A nanobody against an archease domain protein

Our starting design was a nanobody that sat across a helix of its target and reached onto the strand and loops alongside. The target was an archease domain-containing protein from unclassified Candidatus Rokubacteria. Nothing was measured in a lab: the structures were computed, and each effect was judged by how a prediction model rated the interface.

Target sequence: MEVVGDDLDDLFATAARAVAEVMVDPATVRRVIERDVELAAPSLDLLLYDWLSELIYLKDAEQLVFPDAEVRVRGEAPCRLAARLRGDVLDRARAALRADPKAVTFHRFALEPYAGGWRARVVIDV

Starting nanobody: QVQLQESGGGLVQAGGSLRLSCAASGNPDDLIIVGWYRQAPGKEREFVAAIGWDGSAGYADSVKGRFTISRDNAKNTVYLQMNSLKPEDTAVYYCASASNRYWGQGTQVTVSS

The two are predicted to dock like this:
């Protein structure tokens, strides 16, 4: 997938929403469960990898999907992320399911400045 | 699924050095980033350092210039070289991976003045 954002906060939030949209139609998911996430990484690309991997982990381990994400990214070496996720239990009877992603990969992974903002390319193994 | 085991802690005088090891096993996708955290009695656990699979590293301000994180991917082991130790570095040190989902049991570091 490829995503753009006006700044890093927007990029990371947009990427999280894109992962959720791989899994489910977001219009069919309630926003009744909330989770806070804090991460640290030595670089922005590793922080993005870890962030998106956490979303897949929450789906696999807890059967949760989060169409809404508020994200703040700050610092360098370490880069830090604080986020609030809103979503629900993944329920076949209620939600329109799409794909079941397995993992974020480093294949052609990129995070770079683009057009006054940021662009990322992430290959997700489905 | 990852298992992490710390070793190398102990008692050392201020100004001394220790090297901690974190032996890791399990899914390599869960070992992309490995970090060291520490917790002193009555304090919250705090970030110390992290290293990516590519060797990139980041440090808390309180340890920059004194601590060095490294990894040997062939041995699945992450190291924390701690130099110029201070009594304020006294804590249980933990390694963690995969968005801090997997933690070791911890190793005690005690720095006497």
């Amino acid at each position: 997938m490829e995503v753009v954002g006006d700044d890093l906060d927007d990029l990371f939030a947009t990427a999280a929403r894109a992962v959720a949209e791989v899994m489910v139609d977001p219009a069919t998911v309630r926003r009744v469960i909330e989770r806070d996430v804090e991460l640290a990484a030595p670089s922005l690309d590793l922080l993005l990898y870890d962030w998106l991997s956490e979303l897949i982990y929450l789906k696999d381990a807890e059967q949760l999907v989060f169409p809404d994400a508020e994200v703040r990214v700050r610092g360098e070496a370490p880069c830090r992320l604080a986020a609030r996720l809103r979503g629900d239990v993944l329920d076949r009877a209620r939600a329109a399911l799409r794909a079941d992603p397995k993992a974020v990969t480093f294949h052609r992974f990129a995070l770079e400045p683009y057009a006054g903002g940021w662009r990322a390319r992430v290959v997700i193994d489905v | 699924q990852v298992q992490l085991q710390e070793s190398g802690g102990g008692l050392v005088q201020a100004g001394g050095s220790l090297r901690l090891s974190c032996a890791a096993s399990g899914n390599p996708d869960d070992l992309i980033i490995v970090g060291w955290y520490r917790q002193a009695p009555g304090k919250e656990r705090e970030f110390v350092a992290a290293i990516g699979w590519d060797g990139s590293a980041g440090y808390a301000d309180s340890v920059k210039g004194r601590f060095t994180i490294s990894r040997d991917n062939a041995k699945n082991t992450v190291y924390l070289q701690m130099n110029s130790l201070k009594p304020e570095d006294t804590a249980v040190y933990y390694c963690a991976s995969a968005s801090n989902r997997y933690w070791g049991q911890g190793t005690q570091v005690t720095v006497s003045s």

Residues were numbered sequentially along each chain, without an antibody scheme. From CDR1, Ile32 lay against the target's Tyr49 and Phe106, and Ile33 against its Leu46 and Asp50. Framework Phe47 covered target Ala40 and Pro78. In CDR2, Trp53 met target Phe106, Ser56 met Pro42, and Tyr59 made a backbone hydrogen bond to Ala77. From CDR3, Ser99 hydrogen-bonded to the target's Asp50 and Glu54, while Arg101 formed a salt bridge with that glutamate and leaned on target Tyr57.

We began with A98Y in CDR3, and predicted binding was far weaker. The alanine had only grazed the target's Asp50, and with tyrosine there the model found no convincing placement. The ring probably needed more room than the site offered.

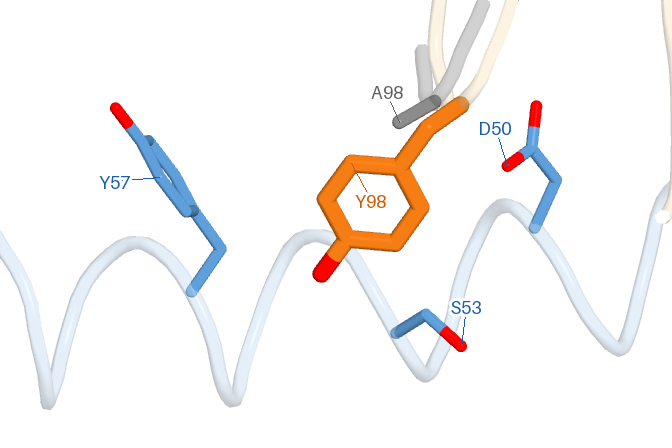
A98Y near target Asp50, Ser53 and Tyr57, with the old side chain gray, the new one orange and the target's residues blue. The close-ups each come from a single predicted structure, whose polar contacts are dashed; the text follows the consensus of the predictions, so the two can differ.

I32H/S56L/R101I, one change in each CDR, ranked worse, and the nanobody bound in a different orientation in the model. His32 hardly reached target Tyr49, and Leu56 had no lasting partner. Ile101 gave up the salt bridge to target Glu54 and lay on Ala40 and Pro78 instead. Losing that charge pair may have mattered, but the three changes were not separated.

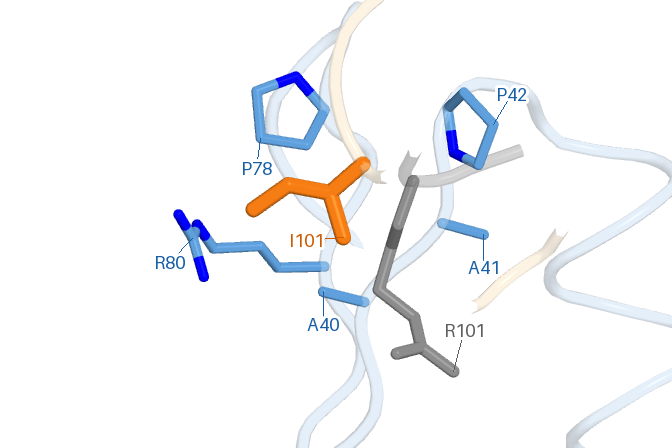
R101I near target Ala40, Pro42 and Pro78, with the old binder laid onto the new pose.

A57S/G58D/Y59N, in CDR2, was expected to be a much weaker binder, and no reliable complex emerged. The original residues had skirted the target's Pro42, Ala77 and Pro78, with a backbone hydrogen bond from Tyr59. That nonpolar patch may have been a poor home for polar side chains, particularly a charged one.

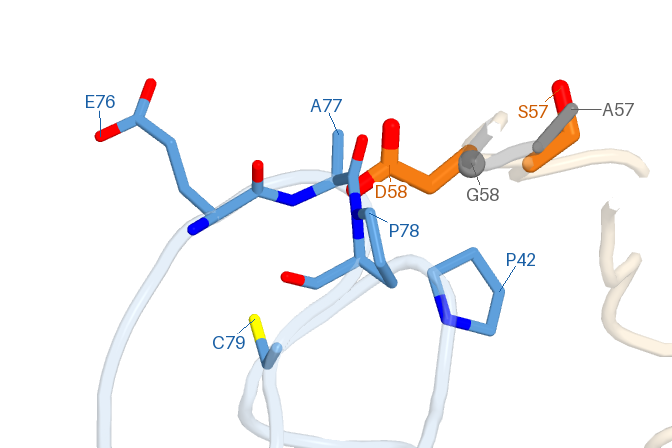
G58D and A57S overlaid on the earlier pose, near target Pro42, Ala77 and Pro78.

For G58A/N100F, the predicted effect was positive. Where the glycine had brushed past, Ala58 nestled against target Pro42, Ala77 and Pro78. In CDR3, Phe100 just reached target Tyr57, whereas the asparagine had had no stable partner. The binder's Ala50 and Ala98 gained packing, although Ser56 loosened and the hydrogen bonds from Tyr59 to target Ala77 and Ser99 to target Glu54 disappeared. A methyl group plausibly suited the proline patch, but neither change was tried alone. This became the working design.

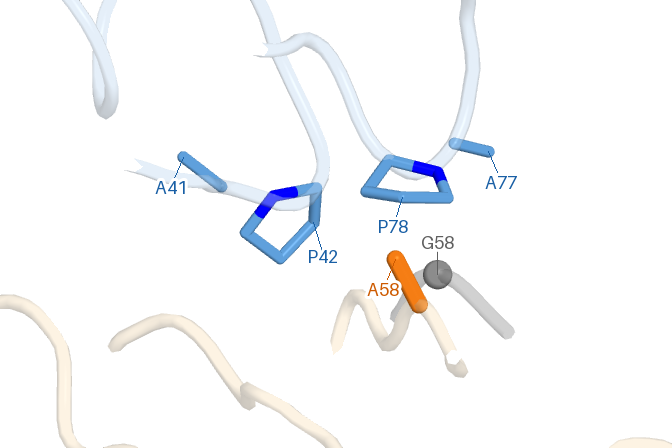
G58A beside target Pro42, Ala77 and Pro78.

With S56R/A57G in CDR2, predicted binding was weaker. Arg56 replaced a glancing contact with a salt bridge to target Asp45, and Gly57 stayed at the edge of target Pro42. Binder Ala98 and Phe100 engaged the target's strand, but Phe47, Ala50 and Ala58 each lost a contact, with target Ala40, Pro42 and Pro78 respectively. The gains apparently did not pay for the lost packing.

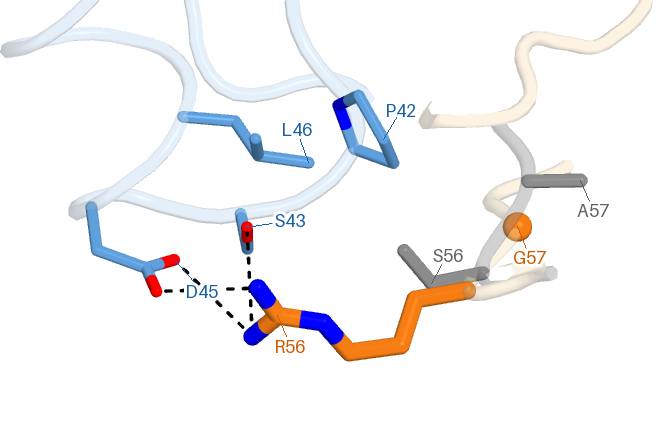
S56R and A57G near target Pro42, Asp45 and Leu46.

A98S on its own ranked far worse than the working design. The alanine had by now settled against the target's Tyr49 and Asp50, whereas the serine only skimmed Asp50. In this setting, the hydroxyl seemed to cost packing without earning a hydrogen bond.

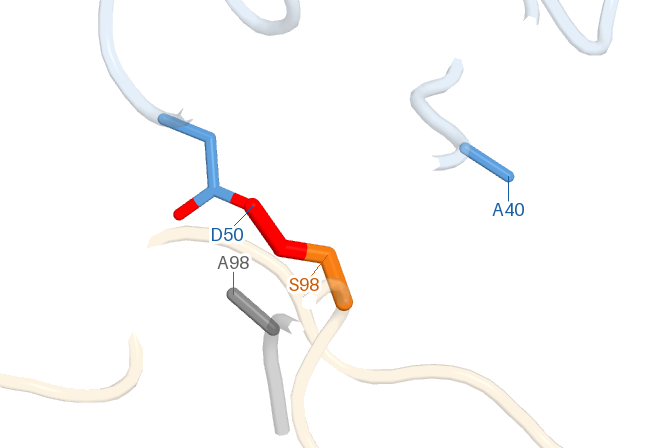
A98S near target Ala40 and Asp50, with the old binder laid onto the new pose.

I32L/G52A/Y59W was predicted to bind much more weakly, with no trustworthy pose. Ile32 had rested on target Tyr49 and Phe106, while Gly52 and Tyr59 had only fringed the target. Altered shape or added bulk could have disturbed the fit, but the culprit remained unknown.

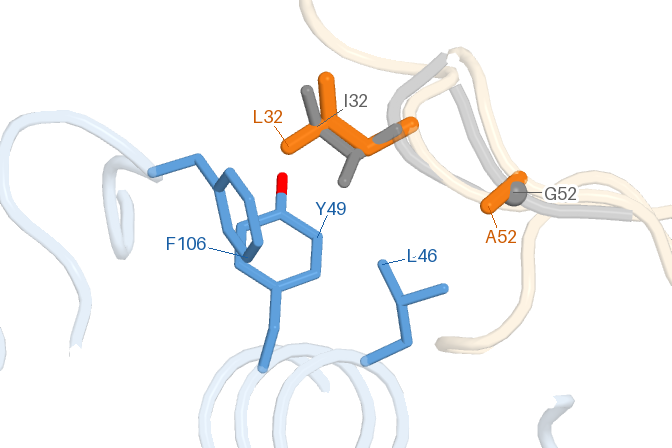
I32L and G52A overlaid on the earlier pose, near target Leu46, Tyr49 and Phe106.

I32Q/S56T/A98S was expected to be a stronger binder, and its pose shifted. Ser98 now hydrogen-bonded to target Asp50 and paired its backbone with that of target Ala40. Thr56 fitted against target Pro42 and Leu46, which the serine had only brushed, while Gln32 made less contact than isoleucine, just reaching Tyr49. Binder Phe100 settled on the strand at Glu38 and Leu39, Phe47 traded target Ala40 for Ala77, and Ala58 let go of Pro78. Since A98S alone had ranked far worse, the serine's value apparently depended on its companions and the shifted pose. All three changes were carried forward.

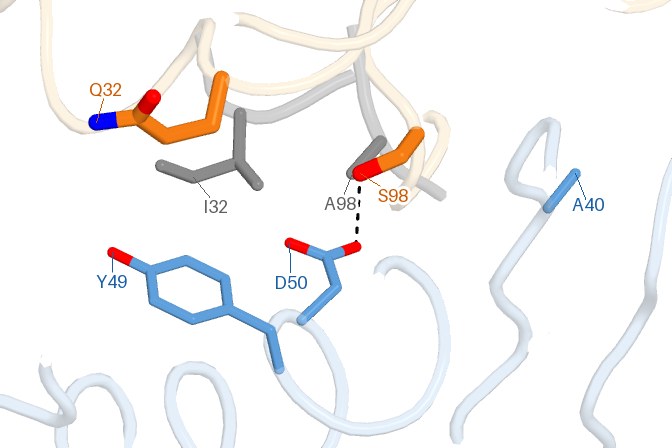
A98S and I32Q near target Ala40, Tyr49 and Asp50, with the old binder laid onto the new pose.

The predicted effect of I33M, in CDR1, was strongly negative. Isoleucine had packed against the target's Ala41, Leu46 and Asp50, and methionine kept only the latter two. A flexible, unbranched chain may have filled this spot less well, though one lost contact hardly explained so large a drop.

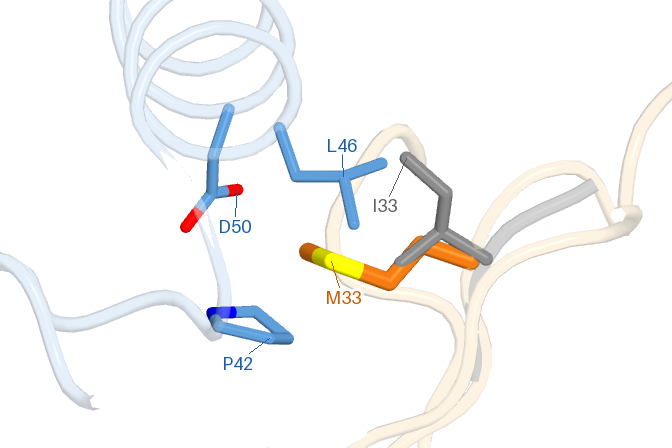
I33M near target Pro42, Leu46 and Asp50, with the old binder laid onto the new pose.

T56I ranked far worse, leaving the model unsure where the nanobody belonged. Threonine had sat against target Pro42 and Leu46. Isoleucine kept its branching but swapped the hydroxyl for a larger, greasy arm, which perhaps fitted that space less easily.

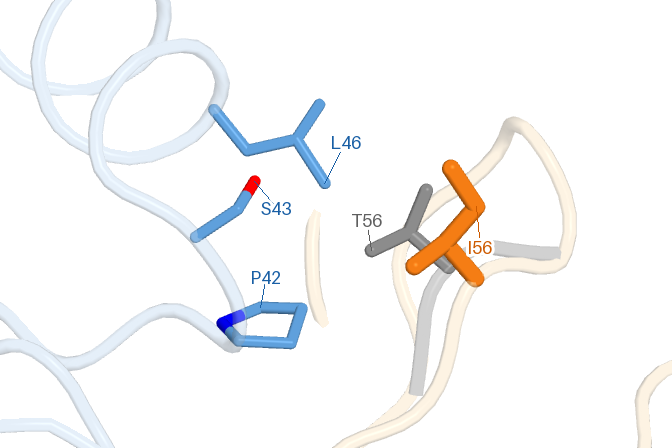
T56I overlaid on the earlier pose, near target Pro42, Ser43 and Leu46.

With W53F in CDR2, the nanobody was predicted to bind more tightly. The tryptophan had no longer been making steady contact, whereas phenylalanine packed against the target's Leu46, Tyr49 and Phe106. The smaller ring presumably fitted this hydrophobic, aromatic cluster better. This single change joined the working design.

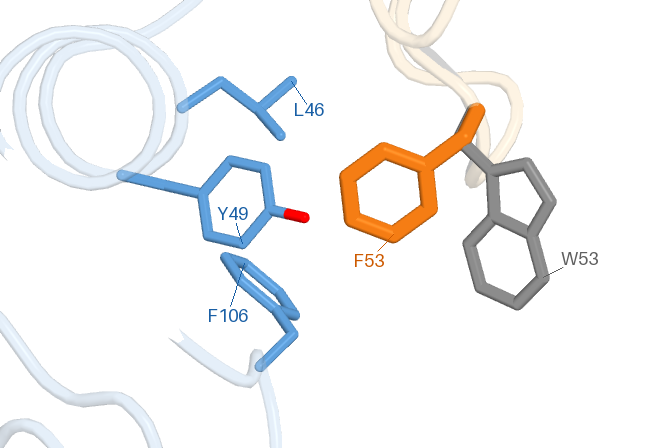
W53F among target Leu46, Tyr49 and Phe106.

F100N restored the original residue, and predicted binding was much weaker. The ring had lain along target Glu38, Leu39 and Ala40, and asparagine found no consistent contact. Binder Ser98 lost both hydrogen bonds and Phe53 lost target Tyr49, although Ser99 picked up Leu39 and Asp50. In this pose, the phenylalanine appeared to hold CDR3 against the strand.

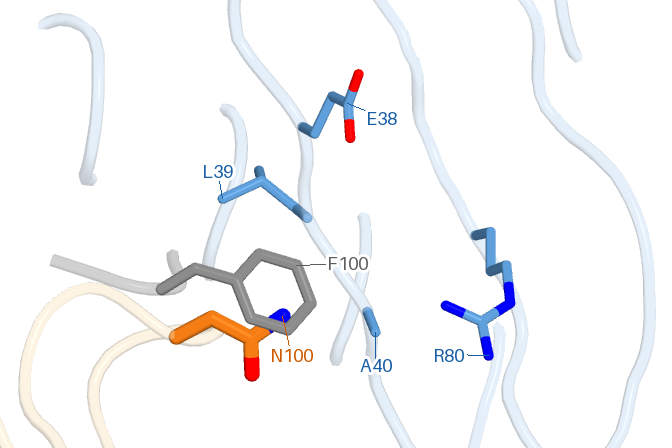
F100N beside target Glu38, Leu39 and Ala40.

T56L/S98E was expected to be a far weaker binder and gave no dependable complex. It replaced both the threonine on target Pro42 and Leu46 and the serine bonded to target Asp50. Glutamate would probably have been repelled by that aspartate, though the larger leucine could also have contributed.

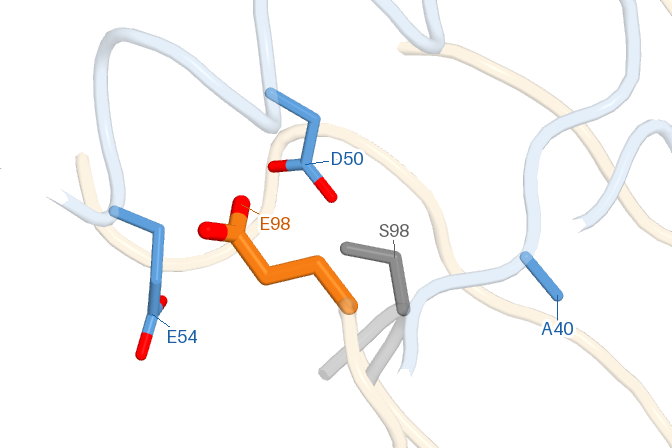
S98E overlaid on the earlier pose, near target Ala40, Asp50 and Glu54.

I33T/A50L/Y59F ranked much worse, again without a credible pose. Threonine offered less nonpolar surface where Ile33 had met target Ala41, Leu46 and Asp50, and leucine added bulk where binder Ala50 had met Pro42. Tyr59 had only grazed target Ala77. The first two changes seemed the likelier causes, though none was isolated.

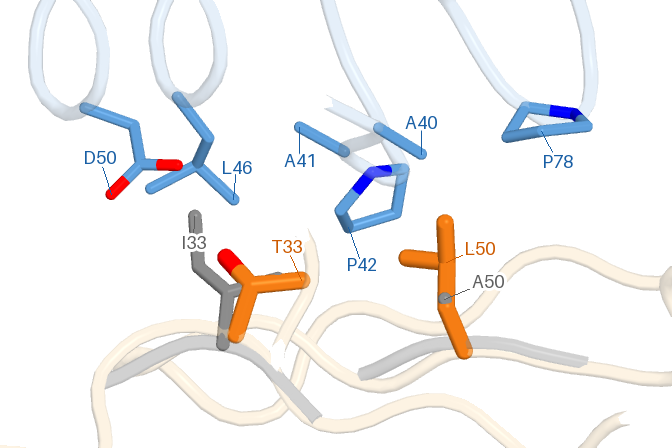
I33T and A50L overlaid on the earlier pose, near target Ala41, Pro42, Leu46 and Asp50.

For R101E, the predicted effect was sharply negative, and the model could not place the binder with confidence. Arginine had paired with the target's Glu54 and rested on its Tyr57. Reversing the charge most likely turned attraction into repulsion.

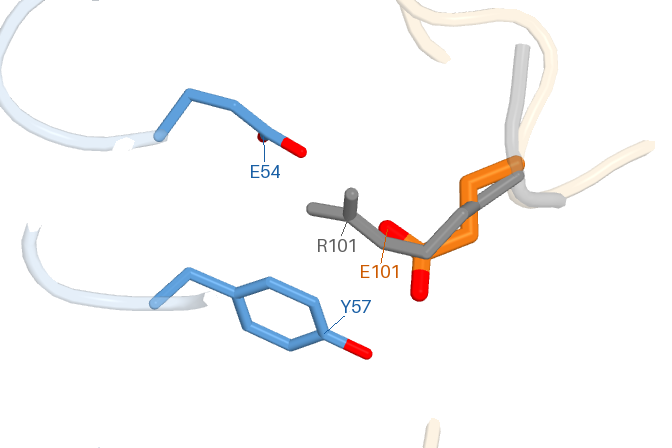
R101E overlaid on the earlier pose, near target Glu54 and Tyr57.

I33Y was predicted to bind far more weakly, with no settled pose. Tyrosine was probably too bulky for the space among target Ala41, Leu46 and Asp50. Together with the methionine result, this suggested a need for isoleucine's compact, branched shape.

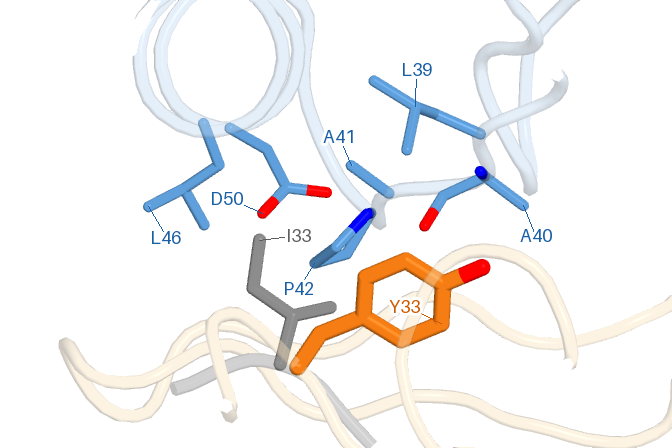
I33Y overlaid on the earlier pose, near target Ala41, Leu46 and Asp50.

I51V/T56I, in CDR2, ranked worse. Val51, like the isoleucine before it, barely reached target Pro42. Ile56 only skimmed target Pro42, Ser43 and Leu46, losing the threonine's closer packing, while binder Asp54 gained contact with Leu46. The drop was smaller than with T56I alone, so the valine may have eased the fit.

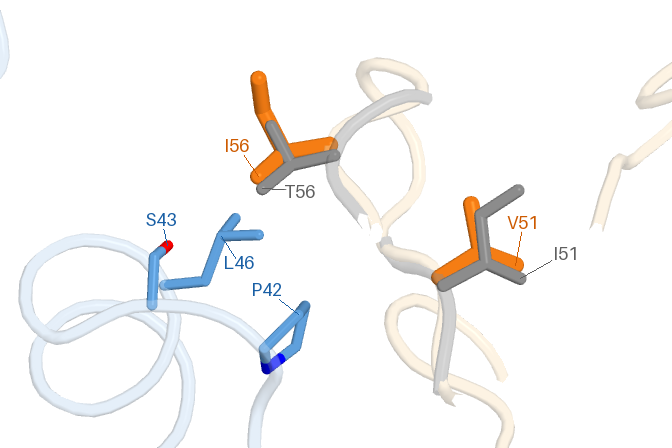
T56I and I51V near target Pro42, Ser43 and Leu46.

With D54Y/Y59W, also in CDR2, predicted binding was far weaker. Tyr54 packed on target Phe106, which the aspartate had only brushed, and Trp59 remained marginal at target Ala77. Meanwhile, binder Phe53 lost its contacts with Leu46, Tyr49 and Phe106. The new tyrosine may have displaced its neighbor, although the tryptophan could have played a part.

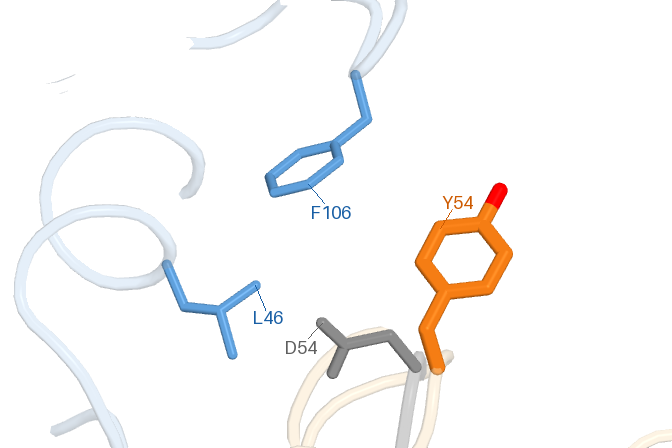
D54Y near target Leu46 and Phe106.

The best design overall was therefore the one carrying I32Q/W53F/S56T/G58A/A98S/N100F. It ranked far better than the start, and its predicted interface was confident.

Final nanobody: QVQLQESGGGLVQAGGSLRLSCAASGNPDDLQIVGWYRQAPGKEREFVAAIGFDGTAAYADSVKGRFTISRDNAKNTVYLQMNSLKPEDTAVYYCASSSFRYWGQGTQVTVSS

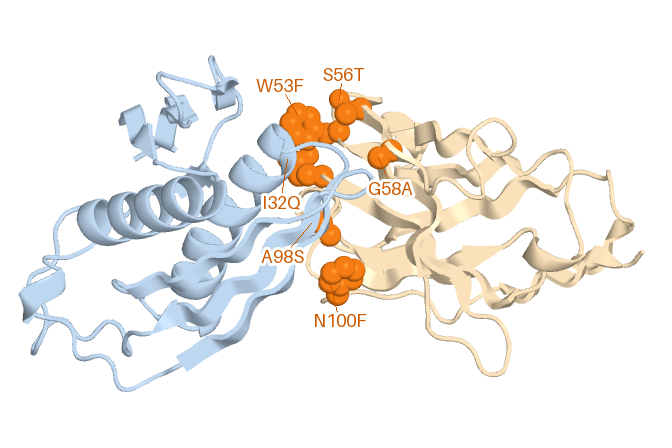
The whole final complex, with the target pale blue, the binder pale orange and the side chains that differ from the start as orange spheres.

So what did this target want? Along its helix, the predictions favored a branched isoleucine at binder position 33 against Leu46 and Asp50, a phenylalanine at 53 against Leu46, Tyr49 and Phe106, and a positive arginine at 101 facing Glu54 and Tyr57. Along its strand, they favored a phenylalanine at binder position 100, with a serine at 98 bonding to Ala40 and Asp50, though that serine helped only in the company of Gln32 and Thr56. Around the target's Pro42, Ala77 and Pro78, the preferred designs kept small side chains, the binder's Ala50, Thr56 and Ala58, alongside framework Phe47.

The predictions argued against negative charges facing the target's Asp50 and Glu54, large side chains at binder positions 33, 56 and 98, and new contacts gained at the expense of existing packing.